# Side-chain requirements for a minibinder to an AraC effector-binding domain

A binding site that mixes aromatic and aliphatic side chains with charged ones poses a problem of balance: a partner must bury the nonpolar surface without stripping water from polar groups that it cannot pair. The AraC effector-binding domain-containing protein from Chryseobacterium offers such a site, examined here with a 63-residue minibinder. All structures and mutational effects are computed by structure prediction, and none is measured.

Target sequence: MNLKIKVTELQEMNLAAVMSLGIANVEPSYSILIDWAKTKRLFPKENVKMLSVYHDSFKVTPPDKVRIHACMLLDEPLKKQEGEVFPETIEAGKFIIGSGEVTLHDFEQCWVSLFLWMKENNYAVRKVFPFEIYHTNFKEHPEGKMLVDFCIPIH

Starting binder: SESAALRDRAESFVERYEDSNNPQAQDLVRRIKEALKKSGGNTRRLARLLHPMFRFLLFSGIR

A model of the two together, with the target as the first chain:
């Protein structure tokens, strides 16, 4: 598995978010988000981008306590919280982005490789949460792979 | 304990997905069952399956 790594400037990203406390809650949180998006006629659509935003690191936070936000990228900002769905913003700035087709088993190695690349290239992480972007149309890839961007906000 | 919680998650995954036709679920169920058969449950093997299980559940939530 090989990531294509680039450093790029991204514009502000406006998200609809549902907070998951612990890994067991991530599936229900996406269900809430998708049900909400259907009421807004935002889902299903072919080019919908879903994100996981990691508010805690698995390195230091137990799986039951890691905060993960299940997110959808919006064209227009959500103005206020609607039930369990709330607006979240990823600030514009510089990011390291590793892109690749990955399996369920590749994610941890991808993150390790990306942070190692960051260190080797003397970039410093910003106080902004890392995230994954899923470029999916939910059709099964022949090898069970998904196109994913792994994103580290940097200075 | 973290070991007991990890085993509970692994067993719940197997119960939910052992009859699934999804190849990724079948592979995960197989790997979890192998790890559980080790004497006293192989916590290290189960811990390495935590993230693939999480990813499977995550993508099952994205419909």
């Amino acid at each position: 598995m090989n990531l294509k790594i680039k450093v790029t400037e991204l514009q502000e990203m406006n998200l609809a978010a549902v907070m998951s406390l612990g890994i067991a809650n991530v599936e229900p949180s996406y269900s809430i988000l998708i049900d909400w998006a259907k009421t807004k006629r935002l889902f299903p659509k072919e080019n919908v981008k879903m994100l996981s935003v990691y508010h805690d690191s698995f390195k230091v936070t137990p799986p039951d306590k890691v905060r993960i936000h299940a997110c959808m990228l919006l064209d227009e900002p959500l103005k206020k919280q609607e039930g369990e769905v709330f607006p979240e913003t990823i600030e514009a700035g510089k990011f390291i982005i590793g892109s690749g087709e990955v399996t369920l088993h590749d994610f941890e190695q991808c993150w390790v490789s990306l942070f190692l690349w960051m260190k080797e290239n003397n970039y410093a992480v910003r106080k902004v949460f890392p995230f994954e972007i899923y470029h999916t149309n939910f059709k099964e890839h022949p090898e069970g792979k998904m196109l994913v961007d792994f994103c580290i906000p940097i200075h | 304990s973290e070991s007991a919680a990890l085993r509970d998650r692994a067993e719940s995954f197997v119960e939910r997905y052992e009859d699934s036709n999804n190849p990724q679920a079948q592979d995960l169920v197989r790997r979890i069952k192998e790890a559980l058969k080790k004497s006293g449950g192989n916590t290290r093997r189960l811990a390495r399956l935590l993230h693939p299980m999480f990813r499977f559940l995550l993508f099952s939530g994205i419909r």

The binder meets the target mainly through its third helix. Each variant is compared with the baseline, the best design up to that point. Mutations always refer to the binder.

## 1. L6Y

L6, in the first helix, has no steady contact with the target. Replacing it with tyrosine gives a poorer predicted binder. The model cannot place this variant reliably, and the contacts offer no explanation.

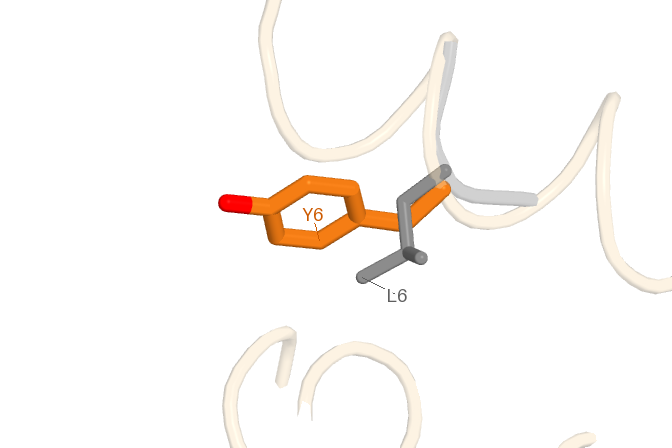
L6Y is overlaid on the baseline pose with no target residue near enough to draw; in close-ups, old side chains are gray, new ones orange and target residues blue. Each close-up shows one of several predicted models, with close polar atoms joined by dashes; the text follows the consensus of the predictions, so the two can differ.

## 2. I62M

I62, in the loop after the third helix, rests against target Y30, M50, Y134 and F138. Methionine here is predicted to destabilize the complex greatly. No dependable pose emerges; a flexible, unbranched chain may suit the patch less well in this arrangement.

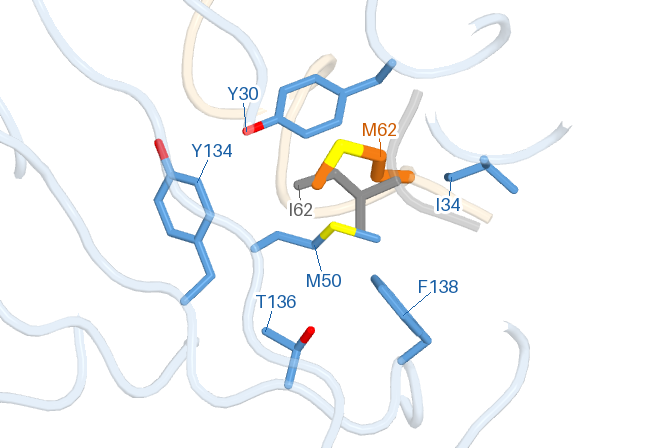
I62M is overlaid on the baseline pose near target Y30, M50, Y134 and F138.

## 3. R7A and I62M

I62M is now paired with alanine at R7, a first-helix residue without a steady target partner. The variant is far less likely to bind, by the model. Its placement is again uncertain, and I62M alone could account for the loss.

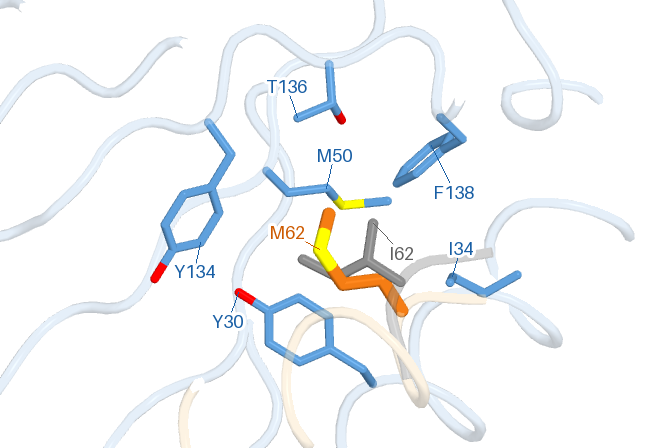
I62M is overlaid on the baseline pose beside target Y30, I34, M50 and Y134.

## 4. H51F

H51, in the third helix, touches target F58. With phenylalanine in its place, the design is a poorer predicted binder. F51 reaches target I23, Y54 and I68 as well, but the binder shifts, losing the salt bridge from R16 to target E27 and the contact of P52 with target H105. In this background, the rearrangement may cost more than the added packing returns.

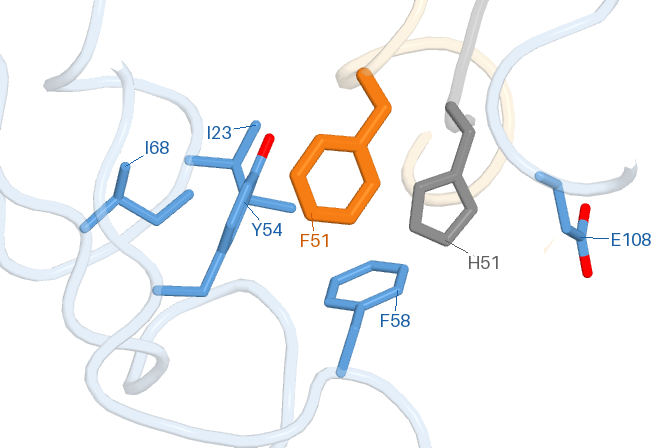
H51F is shown among target I23, Y54, F58 and I68.

## 5. G61R

G61, at the end of the third helix, grazes target E27, Y30, S31 and I34. By the model, arginine makes binding much less likely. The resulting pose is unreliable, possibly because the starting arrangement leaves little room for a long side chain.

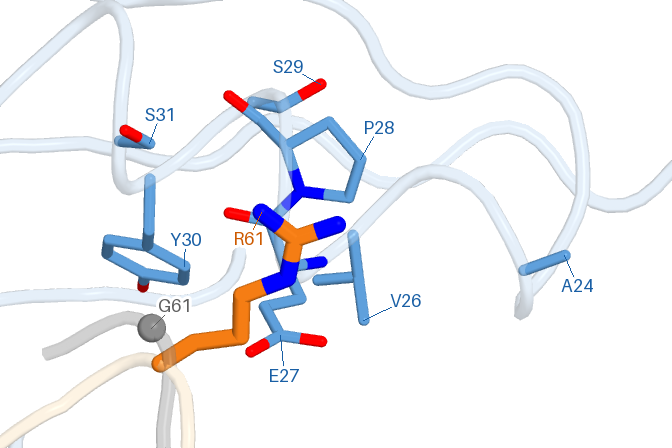
G61R is overlaid on the baseline pose near target E27, Y30 and S31.

## 6. P52K

P52 lies within the third helix, against target H105. Lysine at this position is predicted to stabilize the complex. K52 packs against target L104 and H105 and hydrogen-bonds to the latter. The binder shifts, and R9 replaces R16 as the partner of target E27. The gain may reflect both the new hydrogen bond and restoration of the helical backbone NH that proline lacks. P52K enters the baseline.

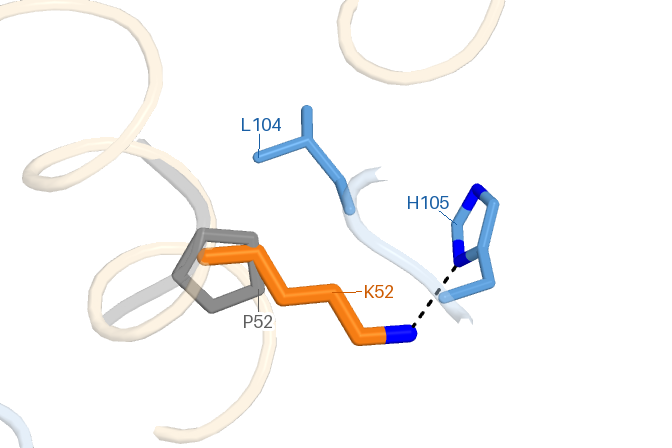
P52K is shown beside target L104 and H105, with the old binder overlaid on the new pose.

## 7. L6Y and F59N

In the new baseline, L6 touches target A24, while F59, in the third helix, covers target Y134, H135, T136, M146 and V148. Tyrosine and asparagine, respectively, yield a far poorer predicted binder. The pose moves, with Y6 only brushing target H105 and N59 brushing target F43 and T136. Lost aromatic packing is a plausible cause, although the two effects are not separated.

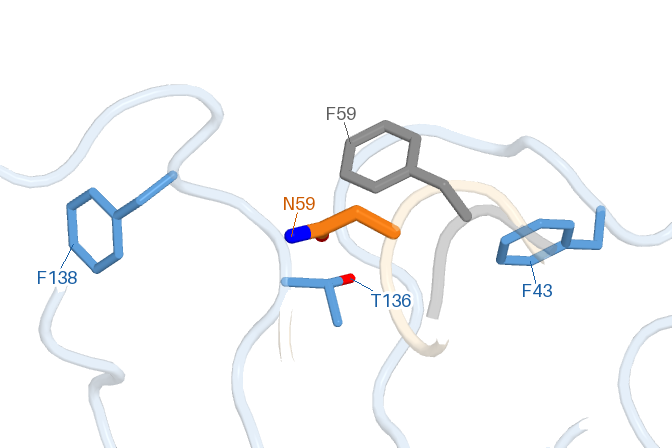
F59N is shown near target F43, T136 and F138, with the old binder overlaid on the new pose.

## 8. F54V and F59W

These mutations shrink F54, which meets target V26, E27, Y30 and Y134 from the third helix, and enlarge F59 on its neighboring patch. Together they are predicted to destabilize the complex severely. In a shifted pose, V54 no longer reaches target Y134 and W59 retains only target M146. Valine may be too short, tryptophan too bulky, or both.

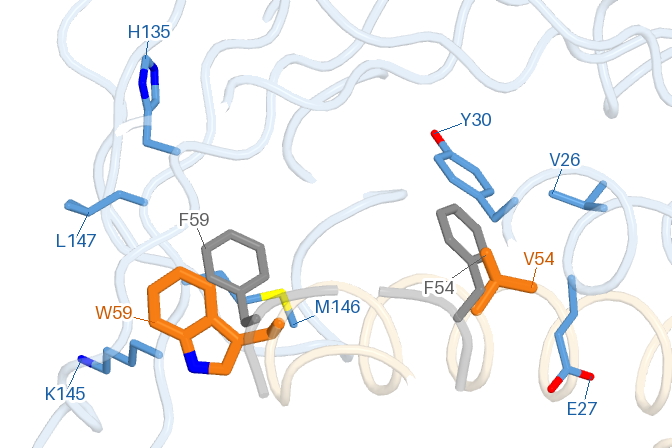
F54V and F59W are shown with target V26, E27, Y30, H135 and M146.

## 9. L6Y and L28I

Tyrosine at L6, next to target A24, is combined with isoleucine at L28, a second-helix residue that skims target L104. The model finds this variant much less likely to bind. It settles on no clear pose, so the contacts cannot assign the loss to either mutation.

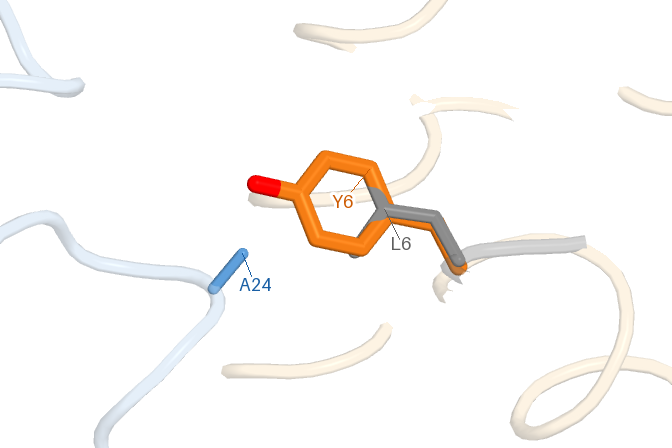
L6Y is overlaid on the baseline pose next to target A24.

## 10. R48Y

R48, in the third helix, leans on target I23. The tyrosine variant is a much poorer predicted binder. Its position is uncertain; a rigid ring may fit badly where flexible arginine can adapt.

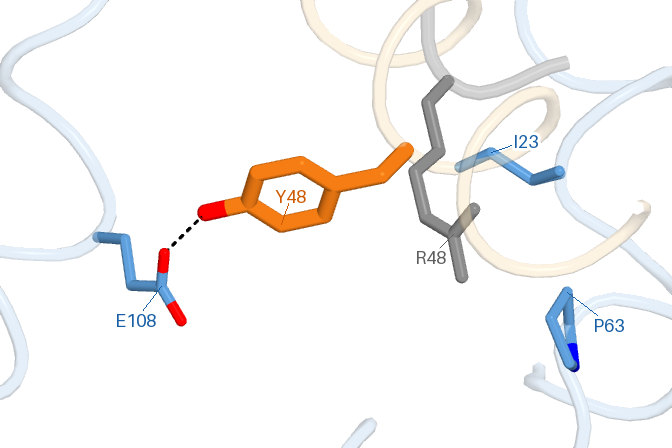
R48Y is shown near target I23, P63 and E108.

## 11. K52L and R55H

Leucine replaces K52, the partner of target L104 and H105, and histidine replaces R55. This third-helix arginine forms a salt bridge with target E132, hydrogen-bonds to target Y54 and packs against target F107 and Y134. A large destabilization of the complex is predicted. No trustworthy pose remains, but leucine has no hydrogen-bonding side chain, and the shorter, mostly neutral histidine is unlikely to preserve the salt bridge.

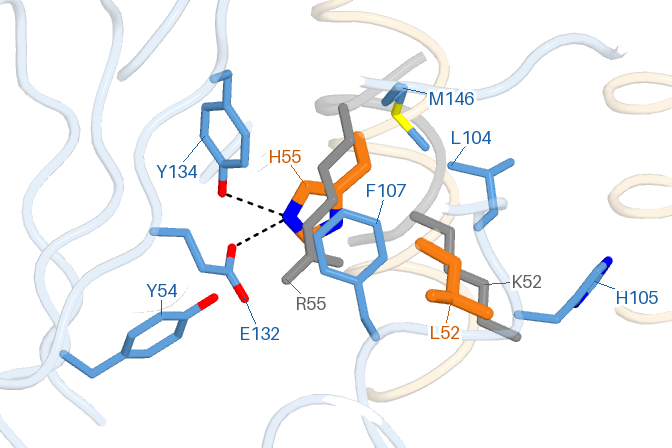
K52L and R55H are shown with target Y54, L104, H105 and E132.

## 12. N22V and D27E

Loop residue N22 lightly touches target E140 and G144, and D27, in the second helix, hydrogen-bonds to target H105. With valine and glutamate substituted, binding is far less likely, by the model. V22 has no steady partner, the new glutamate only grazes target H105, and binder Q24 loses its hydrogen bond to the backbone of target L104. Either mutation could disturb this polar edge.

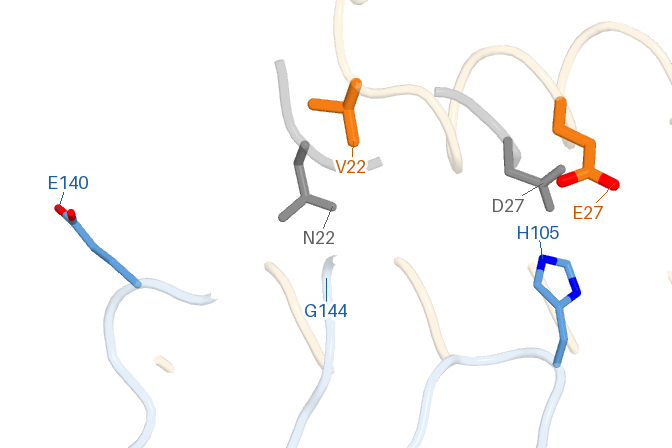
N22V and D27E are shown near target H105, E140 and G144.

## 13. F59N

Here asparagine alone replaces F59, the ring lying across target Y134, H135, T136, M146 and V148. The result is a far poorer predicted binder. The model gives no reliable pose, suggesting that this baseline depends on nonpolar burial that a small amide cannot supply.

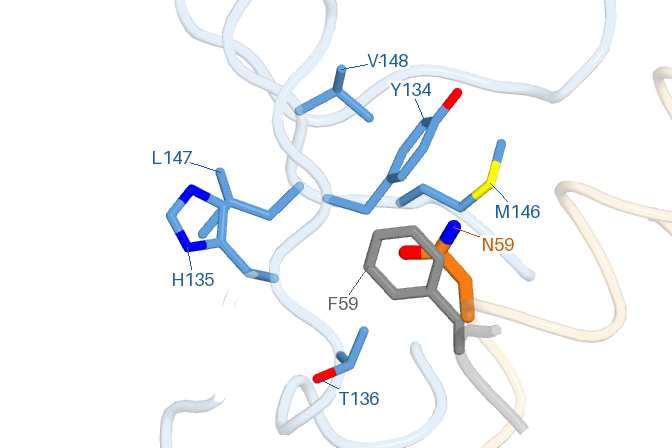
F59N is shown with target Y134, H135, T136, M146 and V148.

## 14. H51Y and F59I

H51 now touches target I23 and hydrogen-bonds to its backbone. It becomes tyrosine, while F59 on the target's Y134 patch becomes isoleucine. The pair is predicted to destabilize the complex strongly. Y51 contacts target I23, V26, F58 and I68 and hydrogen-bonds to target Y54, but I59 keeps only target Y134 and M146. Reduced coverage at 59 may outweigh any benefit at 51.

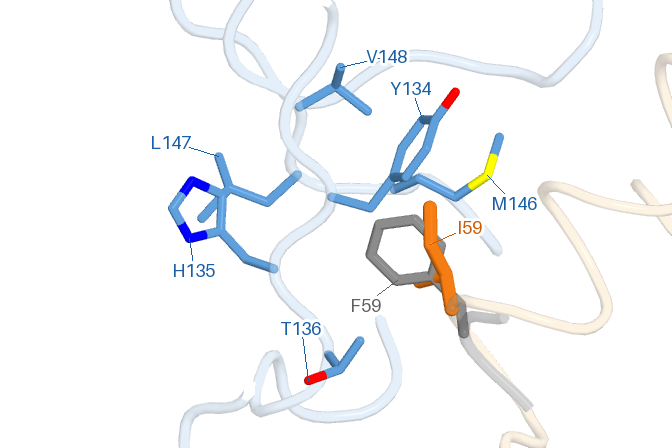
F59I is shown against target Y134, M146 and V148.

## 15. F54M

Methionine replaces the F54 ring, which sits against target V26, E27, Y30 and Y134. This variant is less likely to bind, by the model. Like valine, M54 keeps the first three contacts and loses target Y134, suggesting that the ring helps bridge the target's helix and strand.

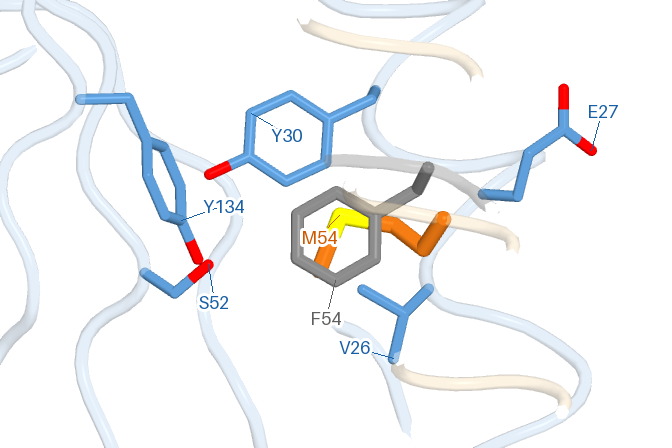
F54M is shown among target V26, E27, Y30 and Y134.

## 16. Q24M and R55N

Q24, in the second helix, hydrogen-bonds to the backbone of target L104 and E143, while R55 pairs with target E132 and Y54. Changing them to methionine and asparagine produces a much poorer predicted binder. The pose is unresolved, but methionine lacks the amide and asparagine lacks arginine's charge and reach, so either could be responsible.

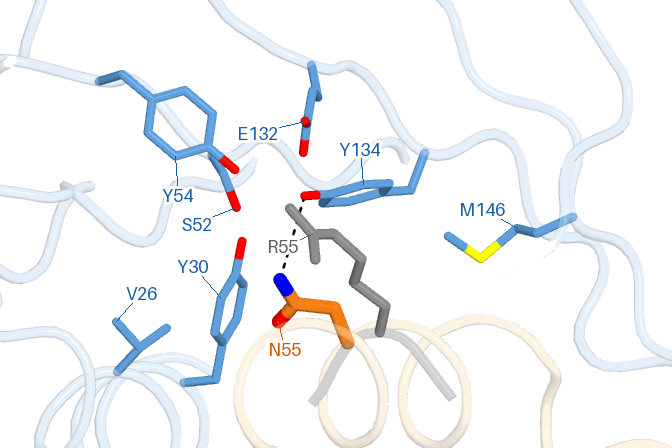
R55N is shown near target Y54, E132 and Y134.

## 17. H51F and G61R

Phenylalanine replaces H51, beside target I23, and arginine replaces G61, which has no steady contact in this baseline. The combination is predicted to stabilize the complex. F51 nestles among target I23, V26, Y54, F58 and I68, while R61 lies on target I34 despite the nearby positive charge of target K38. Binder I62 gains target V48 and Y134, and F59 gives up target H135 and T136.

Each mutation alone lowered predicted binding in the starting design. The pose adopted with K52 may accommodate them, or they may depend on each other; neither can take sole credit. Both enter the baseline.

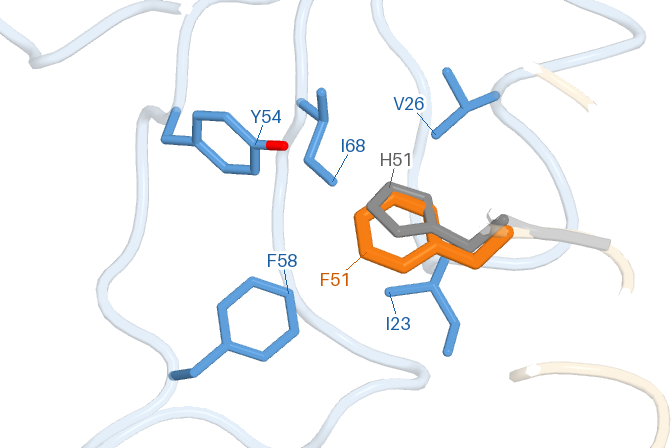
H51F is shown among target I23, V26, Y54, F58 and I68.

## 18. F59N and I62M

F59 now contacts target Y134, M146 and V148, and I62 contacts target F43, V48, M50 and Y134. With asparagine and methionine, the design is about as likely to bind, by the model. N59 keeps only target M146, M62 exchanges target F43 for H135, and binder R55 gains target M146. Added anchoring from F51 and R61 may buffer mutations that were previously costly. The baseline is retained.

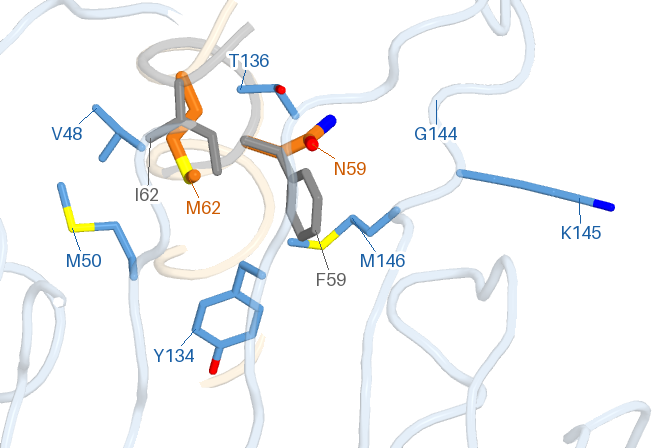
F59N and I62M are shown with target V48, M50, Y134 and M146.

## What the predictions favor

The best design is variant 17, carrying H51F, P52K and G61R. It is a far better predicted binder than the starting design, and its interface is modelled with confidence.

Final binder: SESAALRDRAESFVERYEDSNNPQAQDLVRRIKEALKKSGGNTRRLARLLFKMFRFLLFSRIR

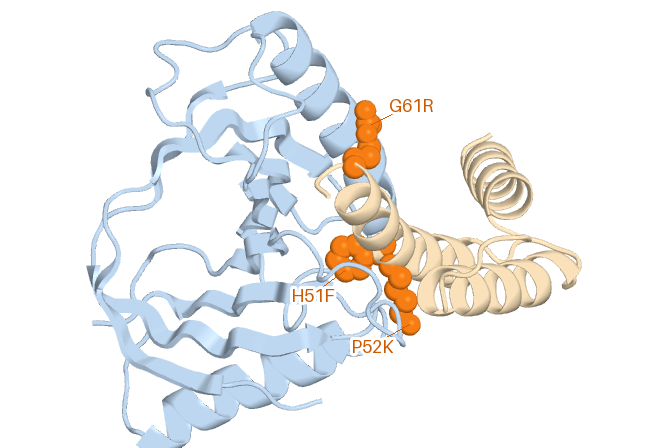
The final complex shows the target in pale blue, the binder in pale orange and the mutated side chains as orange spheres.

The predictions favor a third helix that presents nonpolar side chains to the target's hydrophobic patches. Binder F54 spans target Y30 and Y134, with L58 alongside, while F59 and I62 extend coverage toward target M146 and M50. F51 occupies the target cluster around I23, F58 and I68, but is favored only in a design that also carries K52 and R61.

Around this core, the target appears to want well-placed polar groups: binder R55 for target E132 and Y54, K52 and D27 for target H105, Q24 for the target backbone, and R9 for target E27. Of these, only K52 is supported by a single-mutation comparison.

The predictions argue against proline at binder position 52, tyrosine at 6 or 48, and loss of the ring at 54. Asparagine at 59 and methionine at 62 are costly in earlier backgrounds and merely tolerated together in the final one, so phenylalanine and isoleucine remain the safer choices.